# Substitutions in an antibody Fv against a Chelativorans DUF1344 protein

The target was the DUF1344 domain-containing protein from Chelativorans.

Target sequence: MRTLLGAVALLAISAAPGFAEQVTDVIEDMNERANTLKLQDGSEYILPETFSLDTVKVGDTVVITYEQGEGGQKIATEVQLQR

Starting Fv, numbered sequentially along each chain: VH: EVQLVESGGGLVQPGGSLRLSCSASGFTFSVSAMHWVRQVPGKGLVWISFTDGSGSKTAYADSVRGRFIISRDNAKNTLYLEMNNLRGEDTAVYYCARELYTSADWGQGTLVTVSS VL: DIQLTQSPDSLAVSLGERATINCKSSQSLLREDIGFDLLNWYQQRPGQPPRLLIHWASSRASGVPDRFSGSGFGTDFTLTITSLQAEDVAIYYCQQTLKLPYTFGQGTKLEIK

In silico complex, binder last:
Amino acid sequence: MRTLLGAVALLAISAAPGFAEQVTDVIEDMNERANTLKLQDGSEYILPETFSLDTVKVGDTVVITYEQGEGGQKIATEVQLQR
Amino acid sequence: EVQLVESGGGLVQPGGSLRLSCSASGFTFSVSAMHWVRQVPGKGLVWISFTDGSGSKTAYADSVRGRFIISRDNAKNTLYLEMNNLRGEDTAVYYCARELYTSADWGQGTLVTVSS
Amino acid sequence: DIQLTQSPDSLAVSLGERATINCKSSQSLLREDIGFDLLNWYQQRPGQPPRLLIHWASSRASGVPDRFSGSGFGTDFTLTITSLQAEDVAIYYCQQTLKLPYTFGQGTKLEIK
């Protein structure tokens, strides 16, 4: 996984229209090998391989923009750090 | 700790109906996708059905579409599988499972036996 | 439907040795928009539900010992167990989550020689 430079990493991925949703919550866990985030509510988000997890940490409040796949998987298109 | 507990299995005659429940605890149920997977004793795993966290999206394997209905009650942290017009090939241990994509937690299963 | 075929159907391996289980998919499991192969590995010990070992070809699930590893891409995947221990006696399944219906391999039974 490559680290992107910057204070706030925004990974913009072209997403299918009509399914984009947003959630704000605290990061409870991160799996760097799988590029996934788990929020405090237990929900899990898939990050594309190109996303750098170096820009967030457990305990950060984030706003995640995501799409749902046909099987309900949540695929993040943007993760924004919030103070 | 995540816990999933299935119930409602038992012996039923062909053409009969049965409703399975899966009680969930240790996570926020309302944001989790939930699945039913079955396993004929001594055989492999077969995915049956899914619903998203809200209950608004559902999907079914062809072998059960039109006969089985997945639903959830987020106020009771409970997943359901209503099984209608049961056949001998529906005999299996039925598992509820959480998420299946990024993590997976499974219950212990409940046995459904369809026999004359 | 995506068919998964495991090999071998069963194997016996001595304690402390290496076990290798293969899974072949009827089509590529790469999901190009996220860059991962959506192939999972499960362990099912007798009388127990399945336990996730490896997600997305190579990522170990929480609490899974380092002796379990996954590799492969596209249509060909491998689960490797090094330093085999008695508790590793189980049936192992691969599973794809690229397309509904999600499908499992037929299973590989691992025994101690």
């Amino acid at each position: 996984m490559r680290t992107l430079l910057g204070a706030v990493a925004l990974l913009a991925i072209s997403a299918a229209p009509g399914f984009a949703e947003q959630v704000t919550d605290v990061i409870e866990d991160m799996n760097e090998r799988a590029n996934t985030l788990k929020l405090q509510d237990g929900s899990e988000y898939i990050l594309p391989e190109t996303f750098s997890l170096d820009t967030v940490k457990v305990g950060d409040t984030v706003v995640i923009t995501y799409e749902q796949g046909e099987g309900g998987q949540k695929i993040a298109t943007e993760v924004q750090l919030q103070r | 700790e995540v816990q999933l507990v299935e119930s409602g299995g038992g012996l039923v005659q062909p053409g009969g109906s049965l409703r399975l429940s899966c009680s969930a605890s240790g996570f926020t149920f309302s944001v989790s996708a939930m699945h039913w997977v079955r396993q004929v004793p001594g055989k492999g795993l077969v995915w049956i059905s899914f619903t998203d966290g809200s209950g608004s999206k559902t999907a079914y394997a062809d072998s059960v579409r039109g006969r089985f209905i997945i639903s959830r009650d987020n106020a009771k942290n409970t997943l359901y599988l209503e099984m209608n017009n049961l056949r001998g090939e529906d005999t299996a241990v039925y598992y509820c499972a959480r998420e299946l994509y990024t993590s997976a937690d499974w219950g212990q299963g409940t046995l459904v036996t369809v026999s004359s | 439907d995506i068919q998964l075929t495991q090999s071998p159907d069963s194997l016996a391996v001595s304690l402390g040795e290496r076990a290798t289980i293969n899974c072949k998919s009827s089509q590529s499991l790469l999901r190009e928009d996220i860059g991962f192969d959506l192939l999972n590995w499960y362990q099912q010990r007798p009388g127990q539900p399945p336990r996730l070992l490896i997600h997305w070809a190579s990522s170990r699930a929480s609490g899974v010992p380092d002796r379990f590893s996954g590799s492969g891409f596209g249509t060909d995947f491998t689960l490797t167990i090094t330093s085999l221990q008695a508790e590793d006696v189980a049936i192992y399944y691969c599973q794809q989550t690229l397309k509904l219906p999600y499908t499992f391999g037929q299973g590989t039974k691992l025994e101690i020689k």

All structures and outcomes were computed rather than measured, so the predicted effects on binding may not hold.

## Step 1: VL D33E

VL D33, in CDR-L1, only grazed target P48. Lengthening it to glutamate was predicted to be tolerated, without benefit, and the starting design remained the incumbent. The new carboxylate lay near target E67, a like charge.

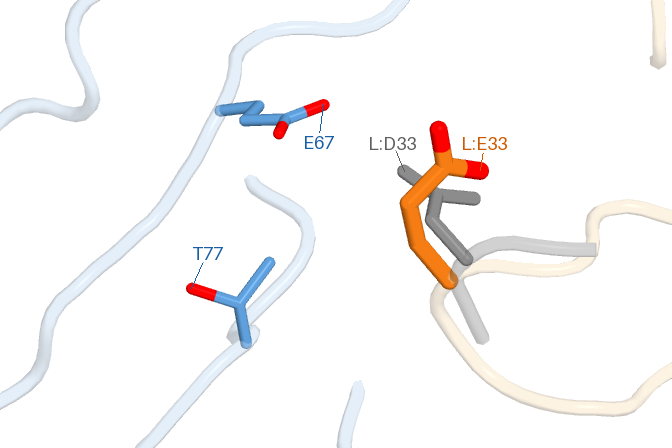
VL D33E with the old binder overlaid on the new pose, showing the old side chain in gray, the new in orange and target E67 and T77 in blue. The close-ups each come from a single predicted structure, whose polar contacts are dashed; the text follows the consensus of the predictions, so the two can differ.

## Step 2: VL S58Q

VL S58, in CDR-L2, made marginal contact with target R33. Glutamine was about level by the score and was not kept. It found no stable partner, suggesting that this side chain contributed little.

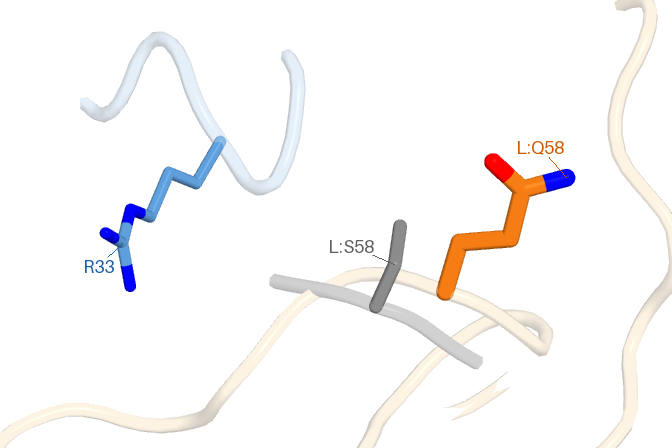
VL S58Q beside target R33.

## Step 3: VL L100G

In CDR-L3, VL L100 lay against target loop residues E70 and G71, its backbone hydrogen-bonded to E70. Glycine was predicted to be severely damaging and was discarded. No reliable pose emerged; lost packing and a more flexible loop were plausible causes.

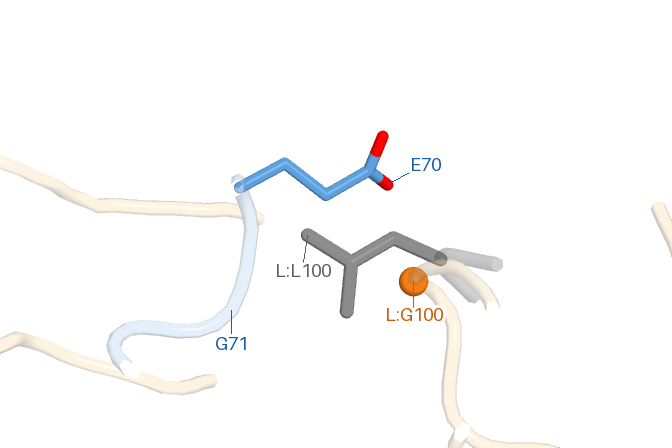
VL L100G overlaid on the earlier pose, with target E70 and G71.

## Step 4: VL I34L

VL I34, in CDR-L1, touched target I46 and P48 and shared a backbone hydrogen bond with E49. The leucine variant was superior by the score and became the incumbent. Leucine kept that bond and packed against target I46 and I75, so its shape may have suited these hydrophobic strand residues better. Elsewhere, VH R98 gained a salt bridge to target E44, while VH T102 lost its hydrogen bond there.

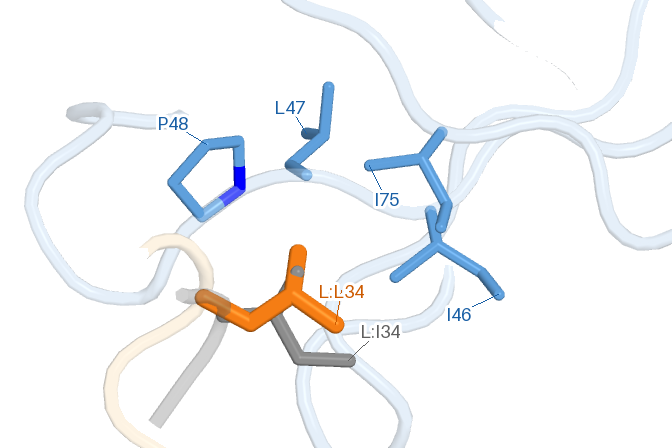
VL I34L among target I46, L47, P48 and I75.

## Step 5: VL T97Q

VL T97, in CDR-L3, had no consistent target contact. Glutamine was far inferior by the score and was dropped. The complex could not be modelled with confidence, and the contacts offered no explanation.

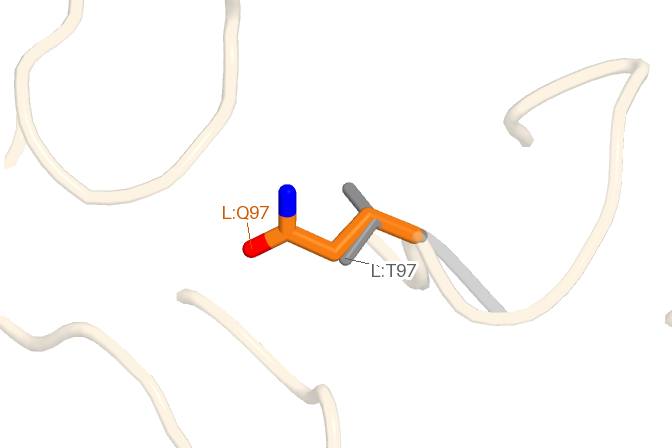
VL T97Q overlaid on the earlier pose, with no target residue near enough to draw.

## Step 6: VH D52R

VH D52, in CDR-H2, brushed target Q68. Arginine was predicted to be very damaging and was rejected. The variant had no dependable pose, so any role for the added bulk or reversed charge remained conjecture.

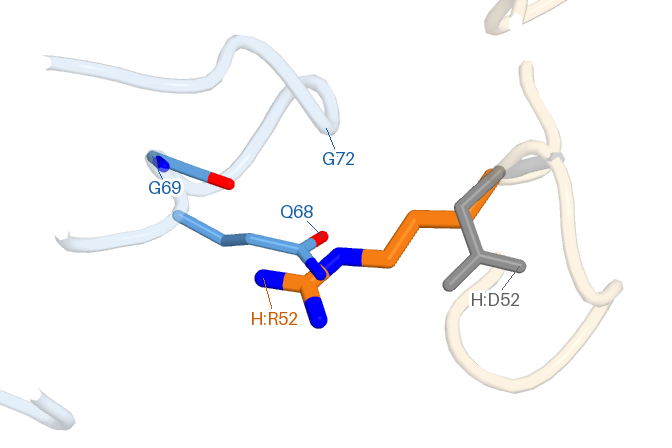
VH D52R overlaid on the earlier pose, near target Q68, G69 and G72.

## Step 7: VH Y101W + VL W56F

VH Y101, in CDR-H3, rested on target I46 and Q73, and VL W56, in CDR-L2, also met I46. Together the substitutions were predicted to be advantageous, and both entered the incumbent. VH W101 kept the tyrosine's partners and added target I75, whereas VL F56 only skimmed target A34 and I46. The larger VH ring may have covered the hydrophobic patch more fully, but neither substitution was tested alone.

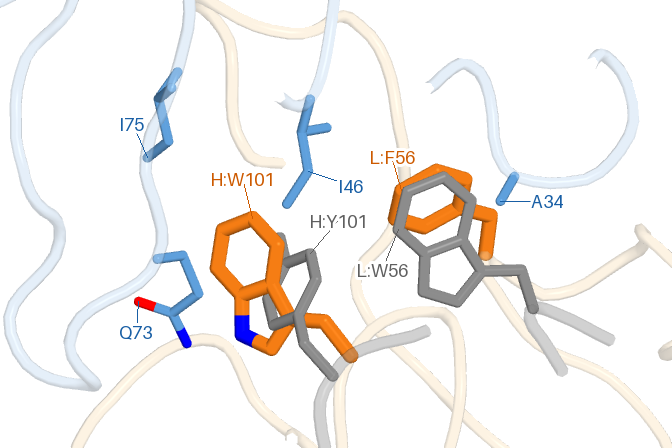
VH Y101W + VL W56F with target A34, I46, Q73 and I75.

## Step 8: VL F36K

VL F36, in CDR-L1, lay against target N35 and E49. Superior by the score, the lysine variant took over as incumbent. Lysine hydrogen-bonded to the backbone of target R33 and touched A34. The pose shifted, adding contacts from VH T28, A33 and H35 to target D41, G72 and G71, respectively, while VH V31 lost some packing. A flexible hydrogen-bond donor probably suited this polar edge better than a ring, though the repositioning may also have contributed.

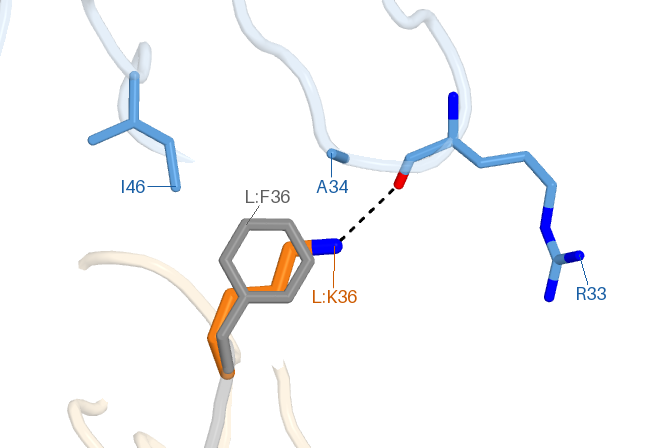
VL F36K near target R33, A34 and I46, with the old binder overlaid on the new pose.

## Step 9: VH S32N

VH S32, in CDR-H1, lacked a regular target partner. Asparagine was predicted to be strongly damaging and was set aside. It hydrogen-bonded to the backbone of target D41, but the pose moved and VH A33 and H35 lost target G72 and G71. Those losses may have outweighed the gains, which included a salt bridge from VH E99 to target K74.

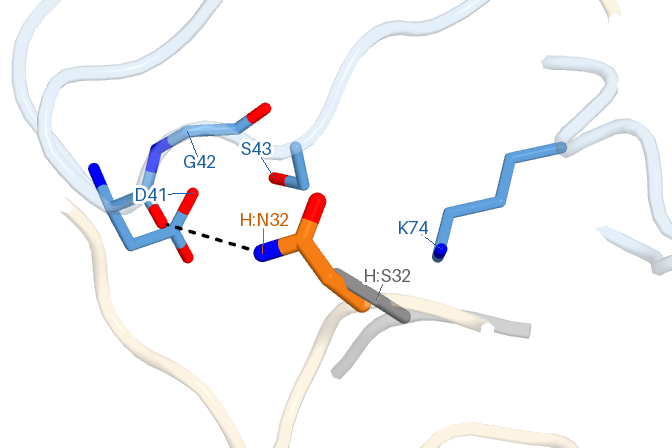
VH S32N with target D41, G42, S43 and K74.

## Step 10: VH S32N + VL D33N

In the incumbent, VH S32 had no lasting contact, while VL D33 shared a backbone hydrogen bond with target E49. The pair was far inferior by the score, and neither was kept. VH N32 only grazed target D41 to S43, VL N33 disengaged, and the same contacts with target G71 and G72 disappeared. Since VH S32N alone had fared similarly, the effect of VL D33N was unresolved.

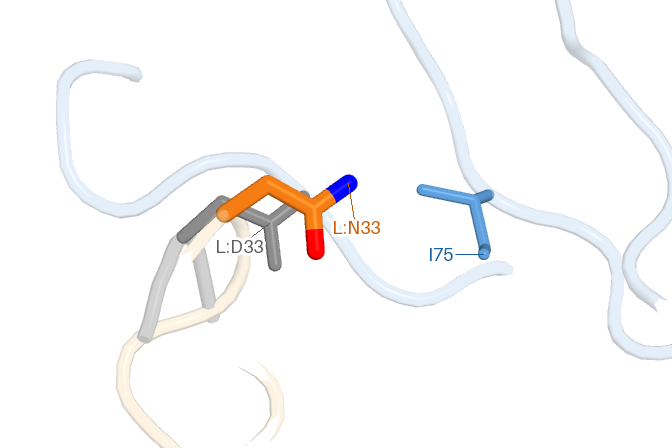
VL D33N with target I75.

## Step 11: VH L100P

VH L100, in CDR-H3, packed against target E44. Proline was predicted to be damaging, so the incumbent stood. That packing vanished, as did hydrogen bonds from VH T28 and H35 to target D41 and G71. Proline's constrained backbone may have reshaped the loop.

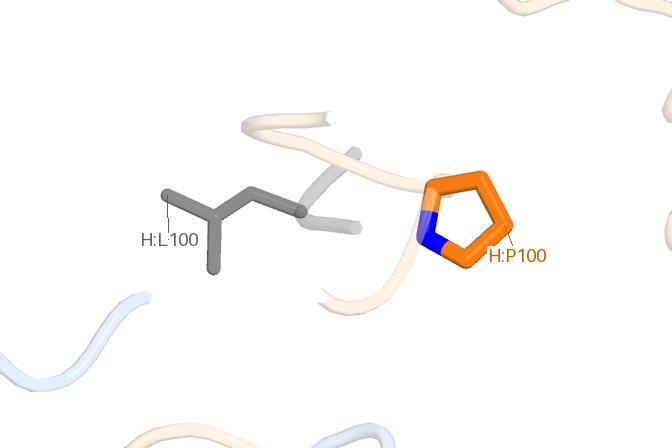
VH L100P with the old binder overlaid on the new pose and no target residue near enough to draw.

## Step 12: VL T97Q

VL T97 now lightly touched target Q73. In this background too, glutamine was far inferior by the score and was rejected. Its backbone hydrogen-bonded to target R33 in a shifted pose, while VH T28, R98 and W101 each lost a contact. Both attempts suggested that the longer side chain fitted poorly here.

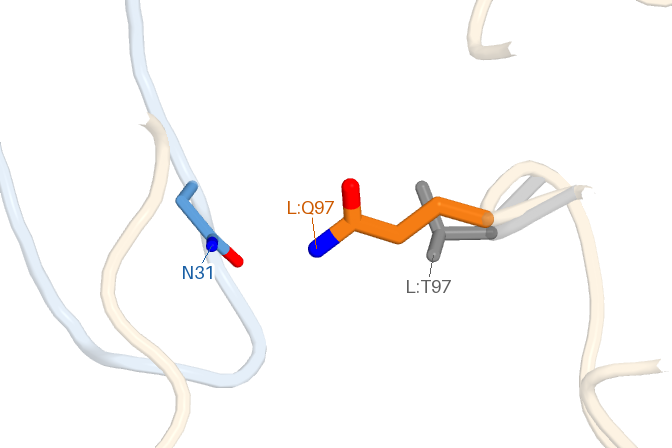
VL T97Q near target N31, with the old binder overlaid on the new pose.

## Step 13: VH T102I

VH T102, in CDR-H3, hydrogen-bonded to target E44 through both backbone and side chain. The substitution was predicted to be damaging and was not adopted. Isoleucine packed against target T36 and E44 but made neither bond, suggesting that nonpolar contact was a poor replacement beside a carboxylate.

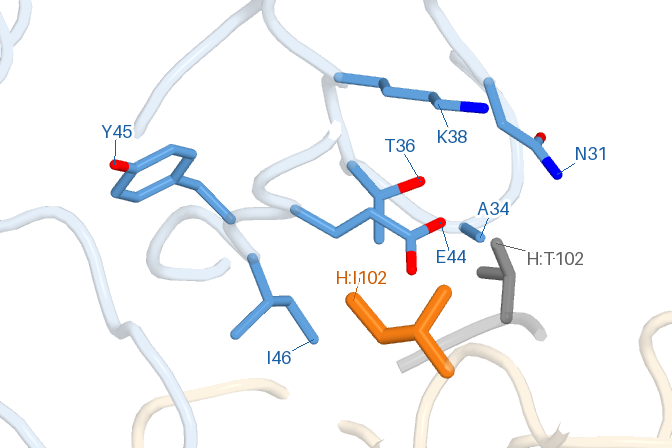
VH T102I with nearby target residues including T36, K38, E44 and I46.

## Step 14: VL L34R

VL L34 sat against target I46. By the score, arginine was far inferior, leaving the incumbent unchanged. No trustworthy pose was found; a charged group probably suited this hydrophobic site less than leucine or isoleucine did.

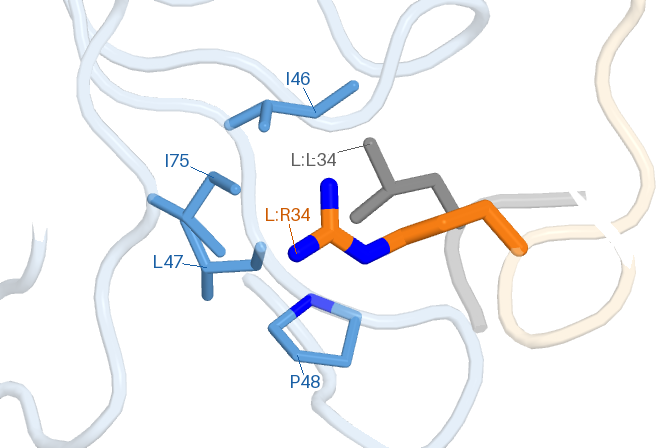
VL L34R overlaid on the earlier pose, with target I46, L47, P48 and I75.

## Step 15: VH D52K + VH W101F

VH D52 scarcely reached target Q68, whereas VH W101 contacted target T36, E44 to I46 and Q73 to I75, with hydrogen bonds to E44 and K74. The combination was predicted to be highly damaging and was discarded. The Fv adopted a different pose, with VH K52 near target E32, R33, N35 and E49, and VH F101 on a patch including D29 to N31 and T36 to K38. Either the smaller ring or the charge reversal could have upset the original arrangement.

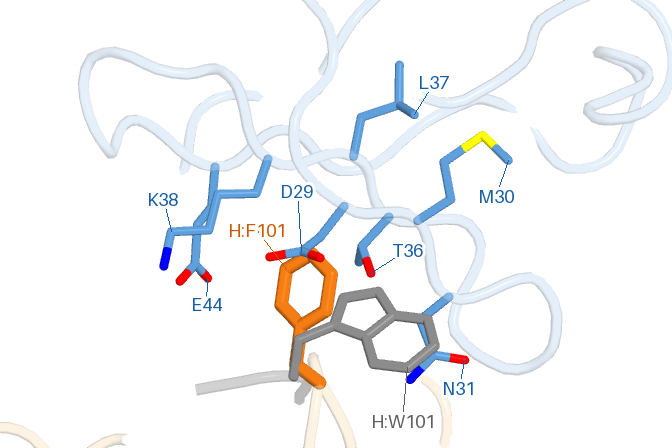
VH W101F near target D29, M30, N31, T36, K38 and E44, with the old binder overlaid on the new pose.

## Step 16: VH V31H + VH T58I

VH V31, in CDR-H1, touched target D41 and hydrogen-bonded through its backbone to K74; VH T58, in CDR-H2, had no persistent contact. The variant was far inferior by the score and was dropped. VH H31 added a hydrogen bond to target D41, and VH I58 stayed unengaged. VH A33 and H35 lost target G72 and G71, a possible cause that could not be assigned to either substitution.

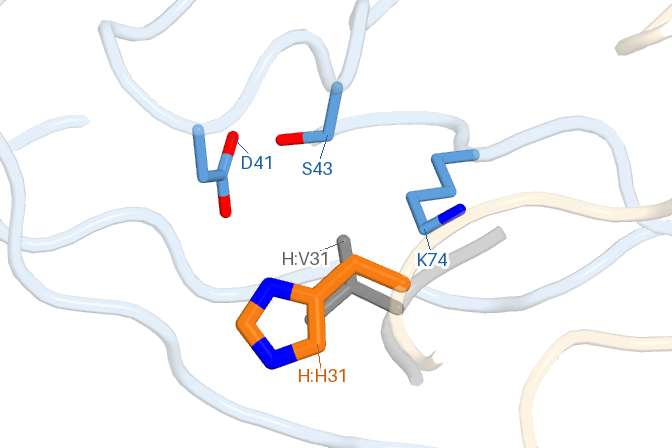
VH V31H with target D41, S43 and K74.

## The final design and what the predictions favored

The best design carried VH Y101W + VL I34L + VL F36K + VL W56F. It was far superior to the start by the score, with a confidently predicted interface.

Final sequence: VH: EVQLVESGGGLVQPGGSLRLSCSASGFTFSVSAMHWVRQVPGKGLVWISFTDGSGSKTAYADSVRGRFIISRDNAKNTLYLEMNNLRGEDTAVYYCARELWTSADWGQGTLVTVSS VL: DIQLTQSPDSLAVSLGERATINCKSSQSLLREDLGKDLLNWYQQRPGQPPRLLIHFASSRASGVPDRFSGSGFGTDFTLTITSLQAEDVAIYYCQQTLKLPYTFGQGTKLEIK

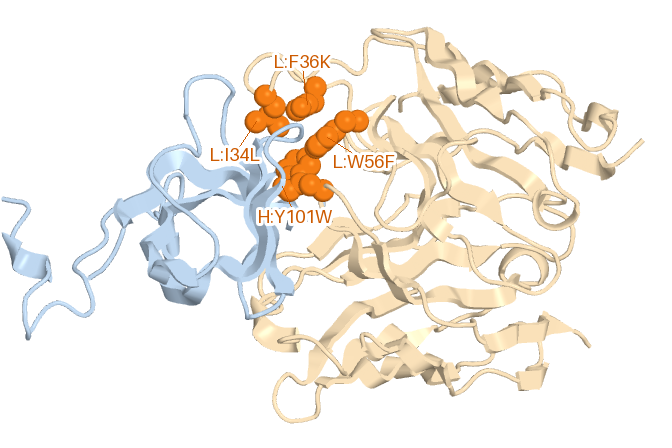
The final complex, with the target in pale blue, the binder in pale orange and the substituted side chains as orange spheres.

The predictions favored an interface centred on CDR-H3: a large aromatic at VH 101 spanning the target strands around I46 and I75, flanked by leucine at VH 100 and a hydrogen-bonding threonine at VH 102, both against target E44. In CDR-L1, they preferred hydrophobic leucine at VL 34 against target I46 and lysine at VL 36 bonding to the backbone of target R33. The target's E70 to G72 loop was held by VL L100 and Y102 and by VH A33, H35 and F50.

They disfavored arginine at VL 34 or VH 52, glycine at VL 100, proline at VH 100, isoleucine at VH 102, and larger amides at VH 32 or VL 97. New polar contacts elsewhere did not appear to compensate for a looser hold on target G71 and G72.